The target is carbon monoxide dehydrogenase subunit G from Streptomycetaceae.

Target sequence: MAITVVRSFRVATPAPTVASYLEDFSNTEQWDPGTVRCRRLDPGPLAVGARWENTSRFRGRQATLDYRLVTREPHRLVFHGVNRTVSATDDIAIRPHGDGSLVTYRATLTFKGLLRFAEPILRRSFEDLADAVQVRLRHVLDALPPAPPDPPS

Starting nanobody, numbered sequentially along the chain: EVQLVESGGGVVQPGGSLRLSCAASGFTFSYFSMSWVRQAPGKGPEWVSWIKDNGGRTFYADSVKGRFTISRDNSKNTLYLQMNSLRPEDTALYYCARDFGAYPGRYTDYSSQGTLVTVSS

Folding the sequences together gives this model.
């Protein structure tokens, strides 16, 4: 069973700045109300194959997924997360729009086993989470500082 | 419009204490991590402390560990820094800043004015 939600919204921040912020999946701790912790697992600069351990809360339960950056393109980021019972895909399009950006966030959760019979309840909860994420993510992205020189790590 | 207003600075003797406050308005305070940063005369900015948006995680510079405590009250949109066992080298202009990253220093907004702390005998 798979549940997909899509949200599109405009932000005032230019697309390169938005993409640079979103490619660091650790930042989900700042903009995803469902994320308890998102820790980078591998050393070095962000590239395809970068990994995070993401612990999220959904309907009062915590789940930990092994996330990877799968696609890194000028206008698209794709992350894929897995554990034994759930897989997740976060497919983010970031296109220039005026002086800012148009962000389209497609999130897919795939559940295994008996959870497939709870789809209407899980879909409702996932839609509610997506609404909360959009509100917070838009607010955070709109507030980003101009694209500064990379700071020392 | 975004405002961060610091208060609580002043002159104190070595070994003394001060509590700084930072009142936030014009943005959703609970969505952001926050930092304290200081700048001593003739030196560049030095990160002091950081607190997560929900208060659940904190970090301190080694120079202040055990002496300074960061806290926040999201119901009052206020950030705090309790400074104990103050030393002359803590003399600086102290600012609060919004933080957009999972860890301190990467995406910090330094637009606040600051409050002066002077530690002298």
């Amino acid at each position: 069973m798979a549940i997909t939600v899509v949200r599109s919204f405009r932000v005032a921040t230019p697309a390169p700045t938005v993409a640079s912020y979103l490619e660091d999946f650790s930042n989900t701790e700042q903009w995803d109300p469902g994320t308890v912790r998102c820790r980078r697992l591998d050393p070095g600069p962000l590239a395809v194959g970068a990994r995070w351990e993401n612990t999220s809360r959904f309907r009062g339960r915590q789940a930990t997924l092994d996330y990877r950056l799968v696609t890194r393109e000028p206008h698209r980021l794709v992350f894929h997360g897995v554990n034994r019972t759930v897989s997740a895909t976060d497919d983010i399009a970031i296109r220039p729009h005026g002086d800012g950006s148009l962000v389209t966030y497609r999130a897919t959760l795939t559940f295994k086993g008996l959870l497939r019979f709870a789809e209407p309840i899980l879909r409702r909860s996932f839609e509610d989470l997506a609404d909360a994420v959009q509100v917070r993510l838009r607010h955070v992205l709109d507030a980003l500082p101009p694209a500064p020189p990379d700071p020392p790590s | 419009e975004v405002q961060l207003v610091e208060s609580g600075g002043g002159v104190v003797q070595p070994g003394g204490s001060l509590r700084l406050s930072c009142a936030a308005s014009g943005f959703t305070f609970s969505y952001f991590s926050m930092s304290w940063v200081r700048q001593a005369p003739g030196k560049g900015p030095e990160w002091v402390s950081w607190i997560k948006d929900n208060g659940g995680r904190t970090f301190y510079a080694d120079s202040v560990k055990g002496r300074f405590t960061i806290s926040r009250d999201n119901s009052k949109n206020t950030l705090y820094l309790q400074m104990n066992s103050l030393r002359p080298e803590d003399t600086a202009l102290y600012y609060c800043a919004r933080d957009f990253g999972a860890y301190p220093g990467r995406y910090t907004d330094y637009s606040s004015q600051g409050t002066l702390v002077t530690v002298s005998s």

All structures and binding changes described here are computed predictions, not experimental observations.

The first candidate carries the swap F100Q, and versus the starting design, our initial reference, it is probably a far weaker binder. The nanobody's F100 rests against Y21, V140, A143, L144 and P145 on the target and makes a backbone hydrogen bond to Y21. With glutamine there, no reliable bound arrangement emerges. A polar amide is likely a poor substitute for an aromatic ring on such a greasy patch.

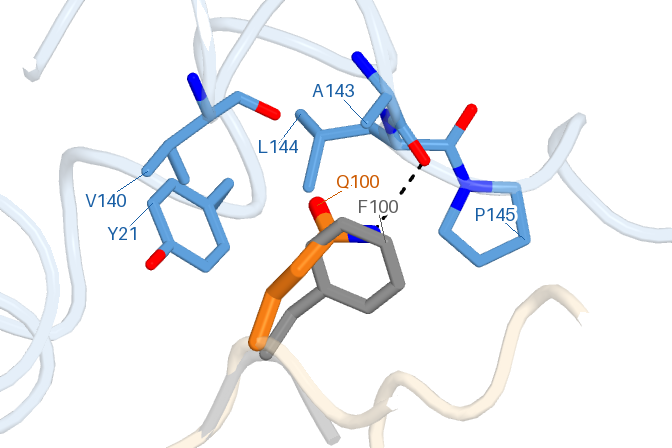
F100Q beside target Y21, V140, A143, L144 and P145, with the old side chain in gray, the new one in orange and target residues in blue. Here and below, any dashes link polar atoms that lie close in one sampled model; the text counts only contacts that most of the models share.

The Y31F candidate is predicted to bind less tightly than the reference. The binder's Y31 lies against target R136 and H139, with a backbone hydrogen bond to R136. Phenylalanine keeps the ring and drops only the hydroxyl, yet the nanobody's placement becomes uncertain. The contacts don't explain why.

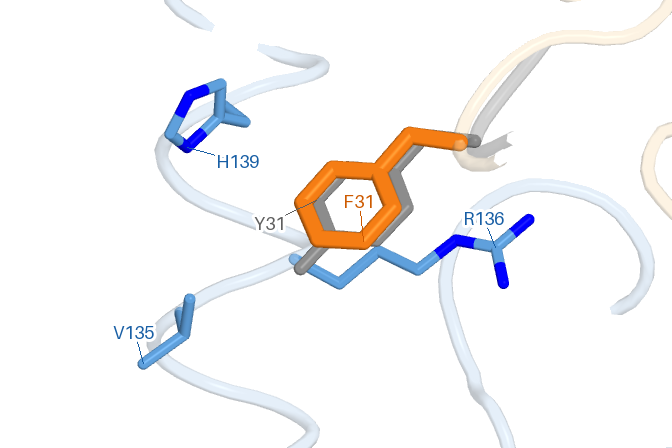
Y31F with target V135, R136 and H139.

G105L, compared with the reference, is predicted to reduce affinity sharply. G105 sits in the nanobody's third binding loop and has no consistent contact with the target, but the leucine version fails to dock convincingly. Glycine allows backbone shapes that other residues resist, so the loop may need its flexibility or its small size.

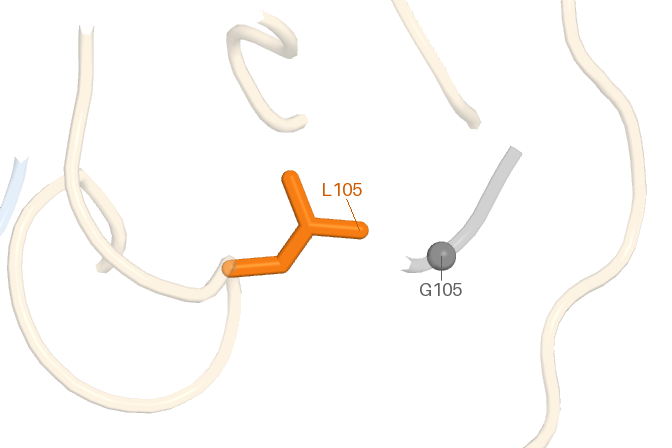
G105L laid onto the reference's pose, with no target residue near enough to draw.

The next candidate pairs R57I with R98Y, and its predicted binding trails far behind that of the reference. The binder's R57 forms a salt bridge with target E29, though it also sits near the target's positively charged R37. Its R98 only grazes target A143. With both replaced, no clear binding position is found. Losing the salt bridge is a plausible cost, but either swap could be responsible.

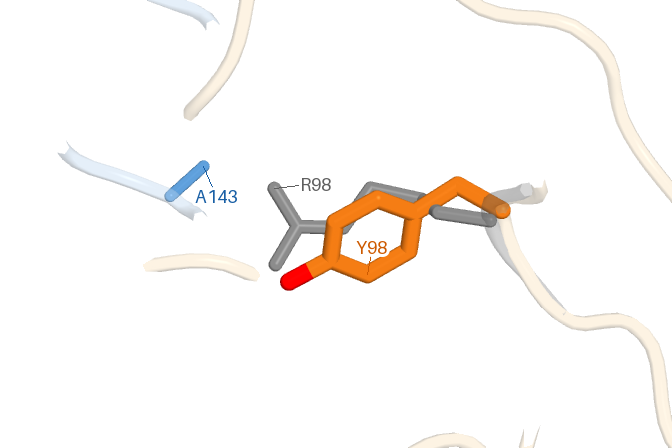
R98Y laid onto the reference's pose, near target A143.

Relative to the reference, A102S makes the modelled interaction neither stronger nor weaker. The binder's alanine leans on target S26 and makes a backbone hydrogen bond to N27, whereas serine only brushes S26, N27 and E29. Elsewhere, binder R106 picks up contact with target P148, which may offset the loss. The swap is not kept.

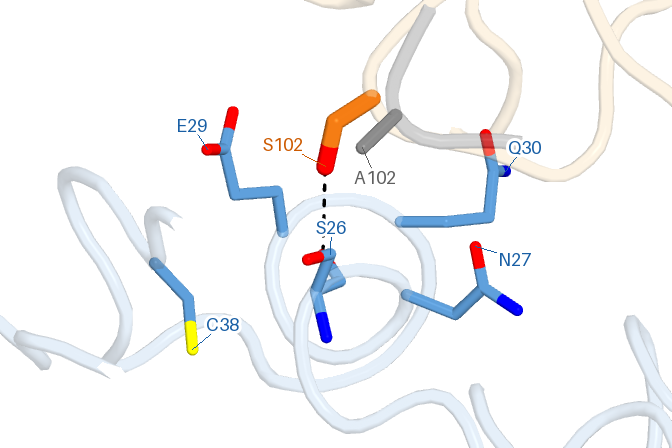
A102S among target S26, N27, E29, Q30 and C38.

Versus the reference, the Y107W candidate is probably a much stronger binder. Tyrosine at this third-loop position touches only target Y21. Tryptophan keeps that contact and reaches T17 and S20 in the target's helix, along with L144, P145 and A147 in a loop. Its larger double ring appears to span a surface that tyrosine leaves uncovered, outweighing a lost contact between binder F32 and target H139. This candidate becomes the reference.

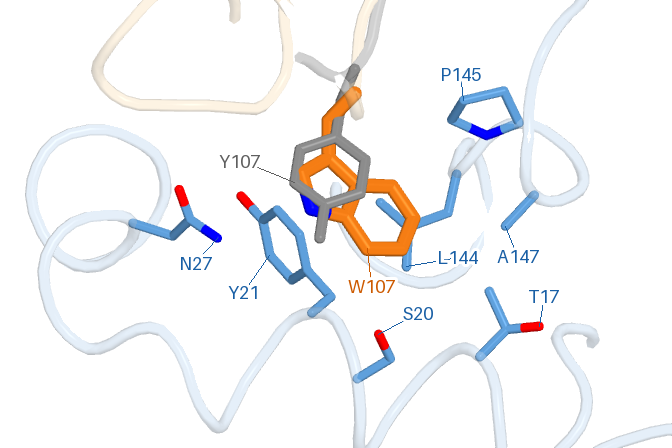
Y107W with target T17, S20, Y21, L144, P145 and A147.

The F100Y candidate is expected to bind far less tightly than the new reference. The contacts alone don't account for this: tyrosine retains those of phenylalanine and adds a hydrogen bond to the backbone of target A143, while binder F32 regains target H139. One possibility is that burying a hydroxyl in this nonpolar patch costs more than the hydrogen bond repays.

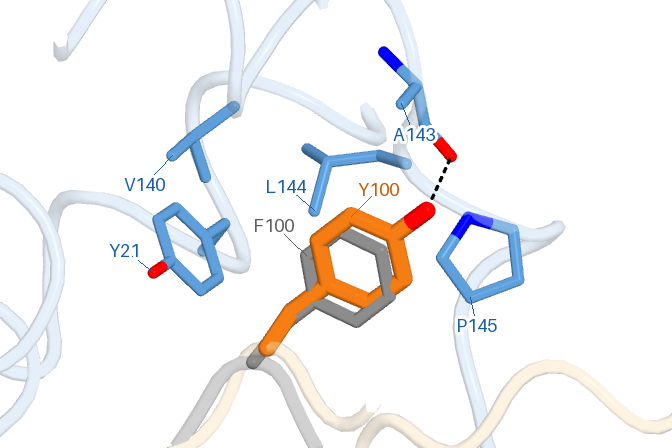
F100Y against target Y21, V140, A143, L144 and P145.

Together, S33T and R57Y are predicted to lower affinity greatly compared with the reference. The binder's S33 hydrogen bonds to target Q30, and its R57 pairs with target E29. After the swaps, the complex has no dependable structure. Threonine's extra methyl may crowd its site, and tyrosine cannot supply arginine's charge, but the two effects can't be separated.

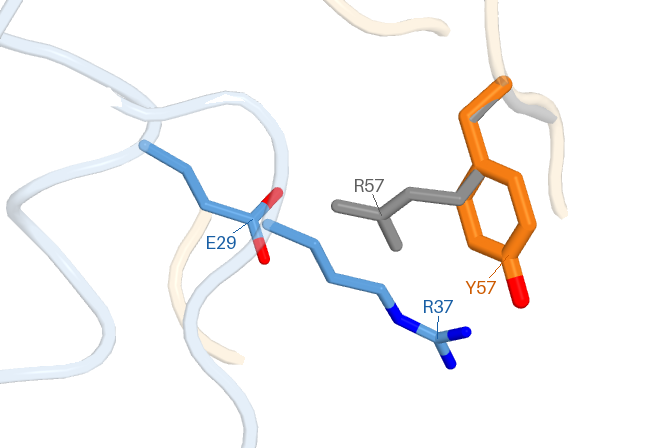
R57Y laid onto the reference's pose, beside target E29 and R37.

With T28I and D53H, predicted binding surpasses that of the reference. In the nanobody's first loop, T28 has no lasting target contact, while isoleucine settles against target H139. In the second loop, D53 gives up a salt bridge with target R136, but histidine still hydrogen bonds to that arginine, touches target Q30 and bonds to the backbone of target E29.

The neighbors adjust too. Binder K52 trades its hydrogen bond to the backbone of target E29 for a salt bridge with that residue and a bond to the backbone of target V36. Binder Y31 loses its backbone hydrogen bond to target R136. The broader set of contacts may explain the gain, though neither swap can take sole credit. Both join Y107W in the reference.

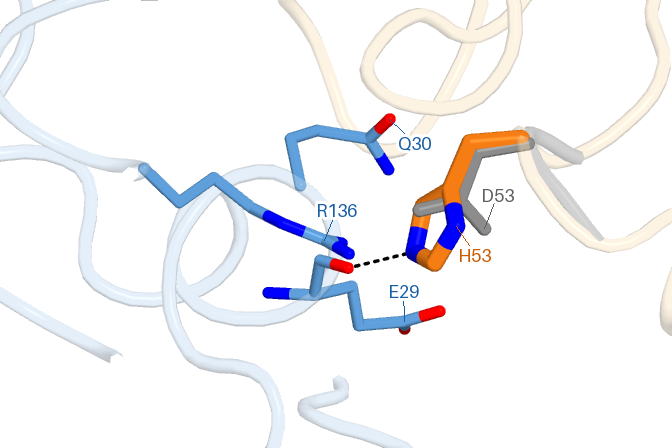
D53H with target E29, Q30 and R136.

Relative to this updated reference, F100V makes the computed interaction much weaker. Phenylalanine covers target Y21 and the nonpolar residues from V140 to P145, while the valine candidate cannot be placed with confidence. Valine is hydrophobic too, so the patch seems to ask for the ring's reach and shape as well.

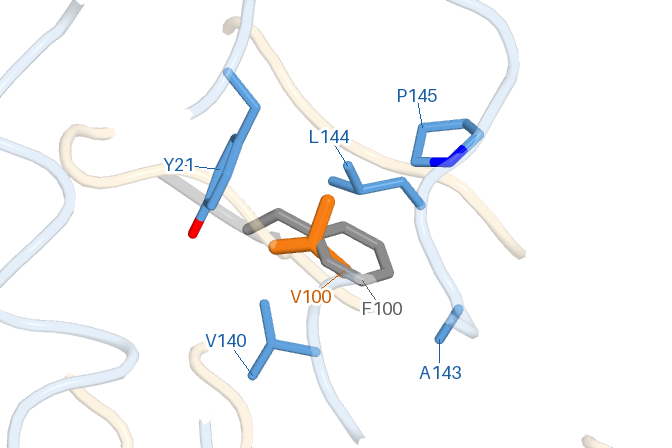
F100V laid onto the reference's pose, with target Y21, V140, A143, L144 and P145.

Y31F returns on the current background, and versus the reference it is probably an equally good binder. Phenylalanine keeps the contacts with target R136 and H139, adds V135 and makes a backbone hydrogen bond to Q30. Other backbone hydrogen bonds shuffle: binder S33 gains one to target Q30 as binder G101 loses its own, and binder K52 reaches the backbone of target T35. The hydroxyl looks dispensable here, although removing it hurt the starting design, which suggests that its value depends on the surrounding sequence. The reference keeps Y31.

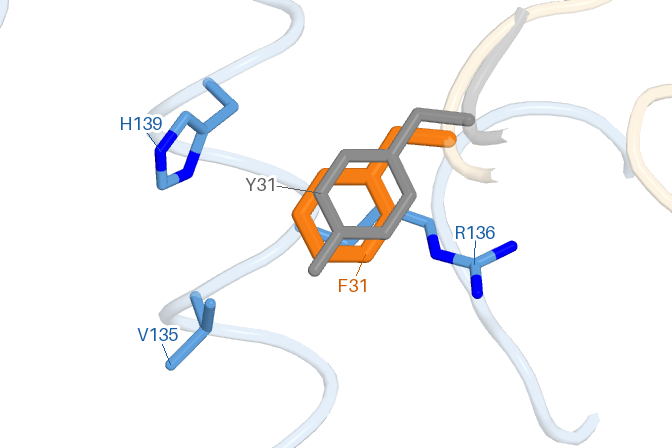
Y31F on the updated nanobody, with target V135, R136 and H139.

The W107Y candidate, which restores the original tyrosine, is modelled as binding less tightly than the reference. Tryptophan's footprint, which by now includes target P148, shrinks to target Y21 alone. Binder A102 also loses its backbone hydrogen bond to target N27, and a new contact between binder Y31 and target V135 apparently can't compensate. The reversal supports the idea that the larger ring's coverage matters.

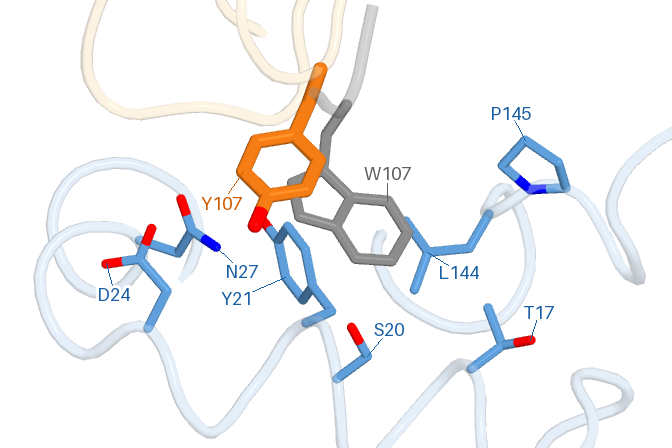
W107Y beside target T17, S20, Y21, N27, L144 and P145.

R57H plus Y103W, compared with the reference, is predicted to reduce affinity. Histidine at binder position 57 loses the salt bridge to target E29 and only skims target R37. Binder position 103 makes no steady contact as either tyrosine or tryptophan. The shorter, mostly uncharged histidine is the more visible suspect, but an indirect effect of tryptophan on the loop remains possible.

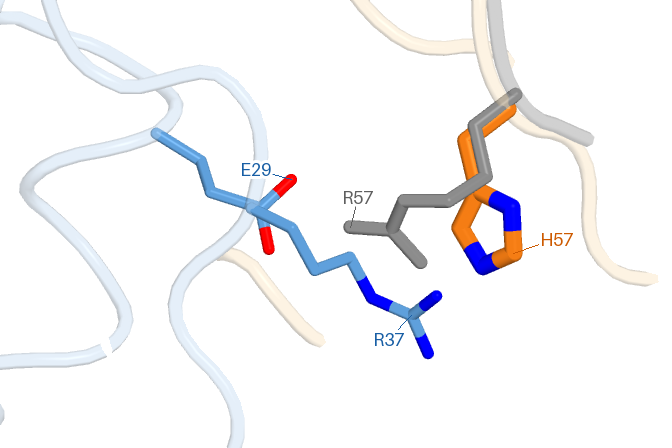
R57H with target E29 and R37.

Predicted binding by the W107N candidate falls far short of the reference's. Tryptophan stretches from the target's helix around Y21 to its loop around P145, and with asparagine the model finds no trustworthy fit. A small polar side chain presumably cannot provide even the limited packing that tyrosine offers.

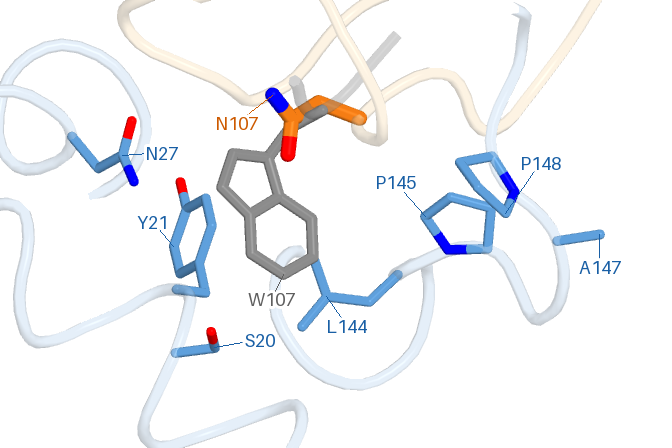
W107N among target S20, Y21, L144, P145, A147 and P148.

Relative to the reference, K52Q is expected to make the interaction much weaker. The binder's lysine lies along target E29, forms a salt bridge with it and hydrogen bonds to the backbone of target V36. The glutamine version has no well-defined bound position. Glutamine can still donate hydrogen bonds, so lysine's charge or extra reach is probably what is missed.

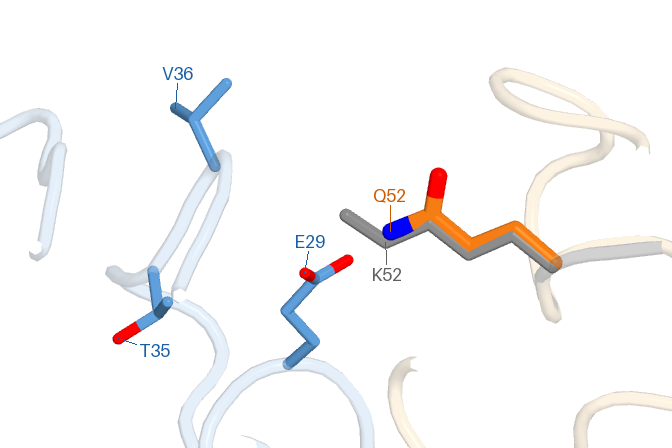
K52Q laid onto the reference's pose, near target E29, T35 and V36.

Versus the reference, a candidate combining R57H and F100R is probably the weaker binder by a wide margin. It removes both the arginine that pairs with target E29 and the ring that covers the patch around target Y21, and its docking is unresolved. A charge on that oily surface is likely costly, in line with the other swaps at binder position 100, though R57H may contribute.

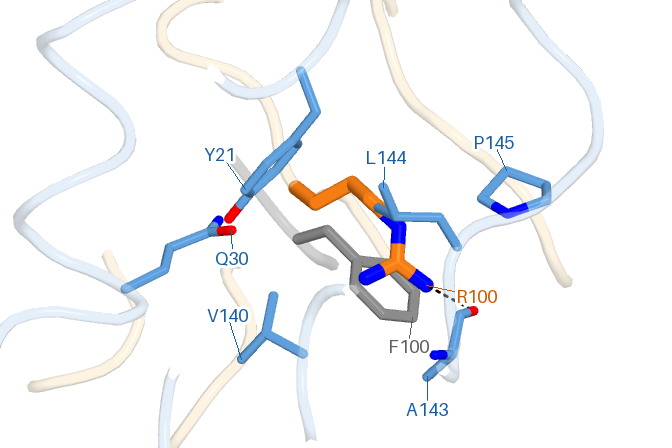
F100R with target Y21, Q30, V140, A143, L144 and P145.

The Y31K candidate is predicted to bind far less tightly than the reference. Tyrosine rests against target R136 and H139, while lysine leaves the model without a convincing complex. Losing the flat ring and bringing a positive charge close to the target's arginine could both play a part.

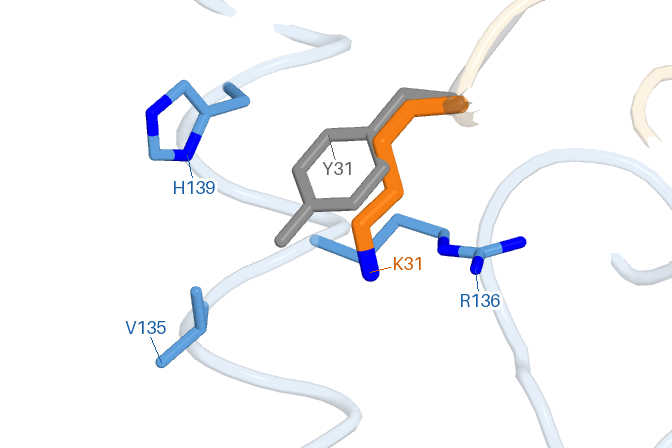
Y31K laid onto the reference's pose, beside target V135, R136 and H139.

H53N with G101P is predicted to cut affinity steeply compared with the reference. The binder's H53 links target E29, Q30 and R136, and its G101 makes a backbone hydrogen bond to Q30. No secure binding geometry appears once both change. Asparagine may not span histidine's partners, while proline restricts the loop and has no backbone NH to donate. Either or both could explain the drop.

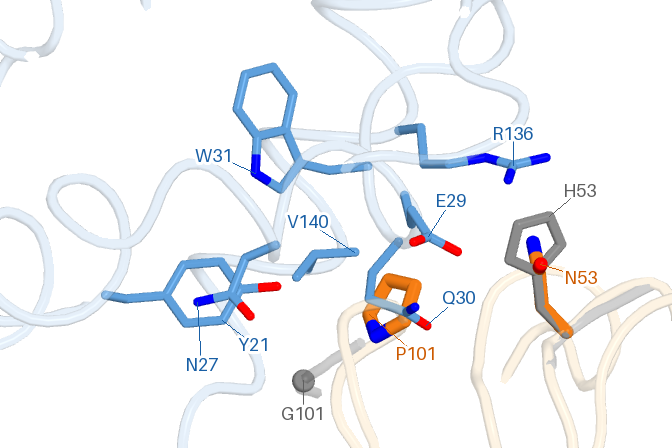
H53N and G101P laid onto the reference's pose, with target Y21, N27, E29, Q30 and R136.

The best design overall carries T28I, D53H and Y107W. It is predicted to bind far better than the starting nanobody, with moderate confidence in the modelled interface.

Final sequence: EVQLVESGGGVVQPGGSLRLSCAASGFIFSYFSMSWVRQAPGKGPEWVSWIKHNGGRTFYADSVKGRFTISRDNSKNTLYLQMNSLRPEDTALYYCARDFGAYPGRWTDYSSQGTLVTVSS

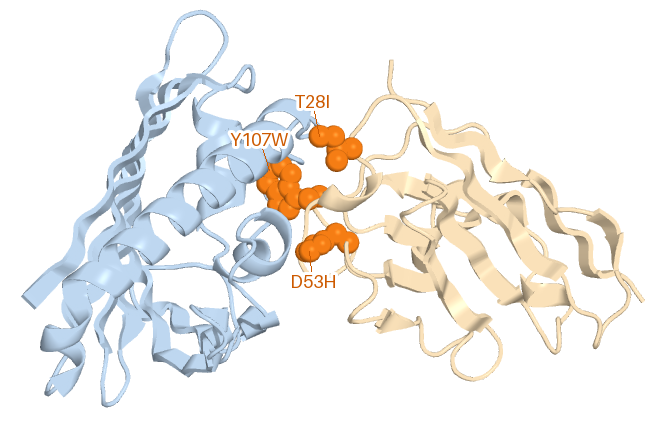
The whole final complex, with the target in pale blue, the binder in pale orange and the side chains changed by T28I, D53H and Y107W as orange spheres.

For this target, the predictions favor aromatic anchors in the nanobody's third loop. Position 100 does best with phenylalanine against target Y21, V140, A143, L144 and P145, where even tyrosine fares badly. Position 107 does best with tryptophan, broad enough to reach both the helix and the loop beside it. In the first loop, position 31 favors a ring against target R136 and H139, with phenylalanine matching tyrosine only in the improved background.

Around those anchors, the predictions favor a polar network: positively charged K52 and R57 on the binder facing target E29, and binder S33 and the G101 backbone hydrogen bonding to target Q30. The binder's I28 and H53 are favored as a pair, the first offering a nonpolar contact to target H139 and the second connecting target E29, Q30 and R136.

The changes to avoid, by the same predictions, are smaller or more polar side chains at binder positions 100 and 107, lysine at 31, and loss of positive charge near target E29, most clearly at binder position 52. The third loop's glycines also look best left alone, including G105, which has no steady contact with the target at all.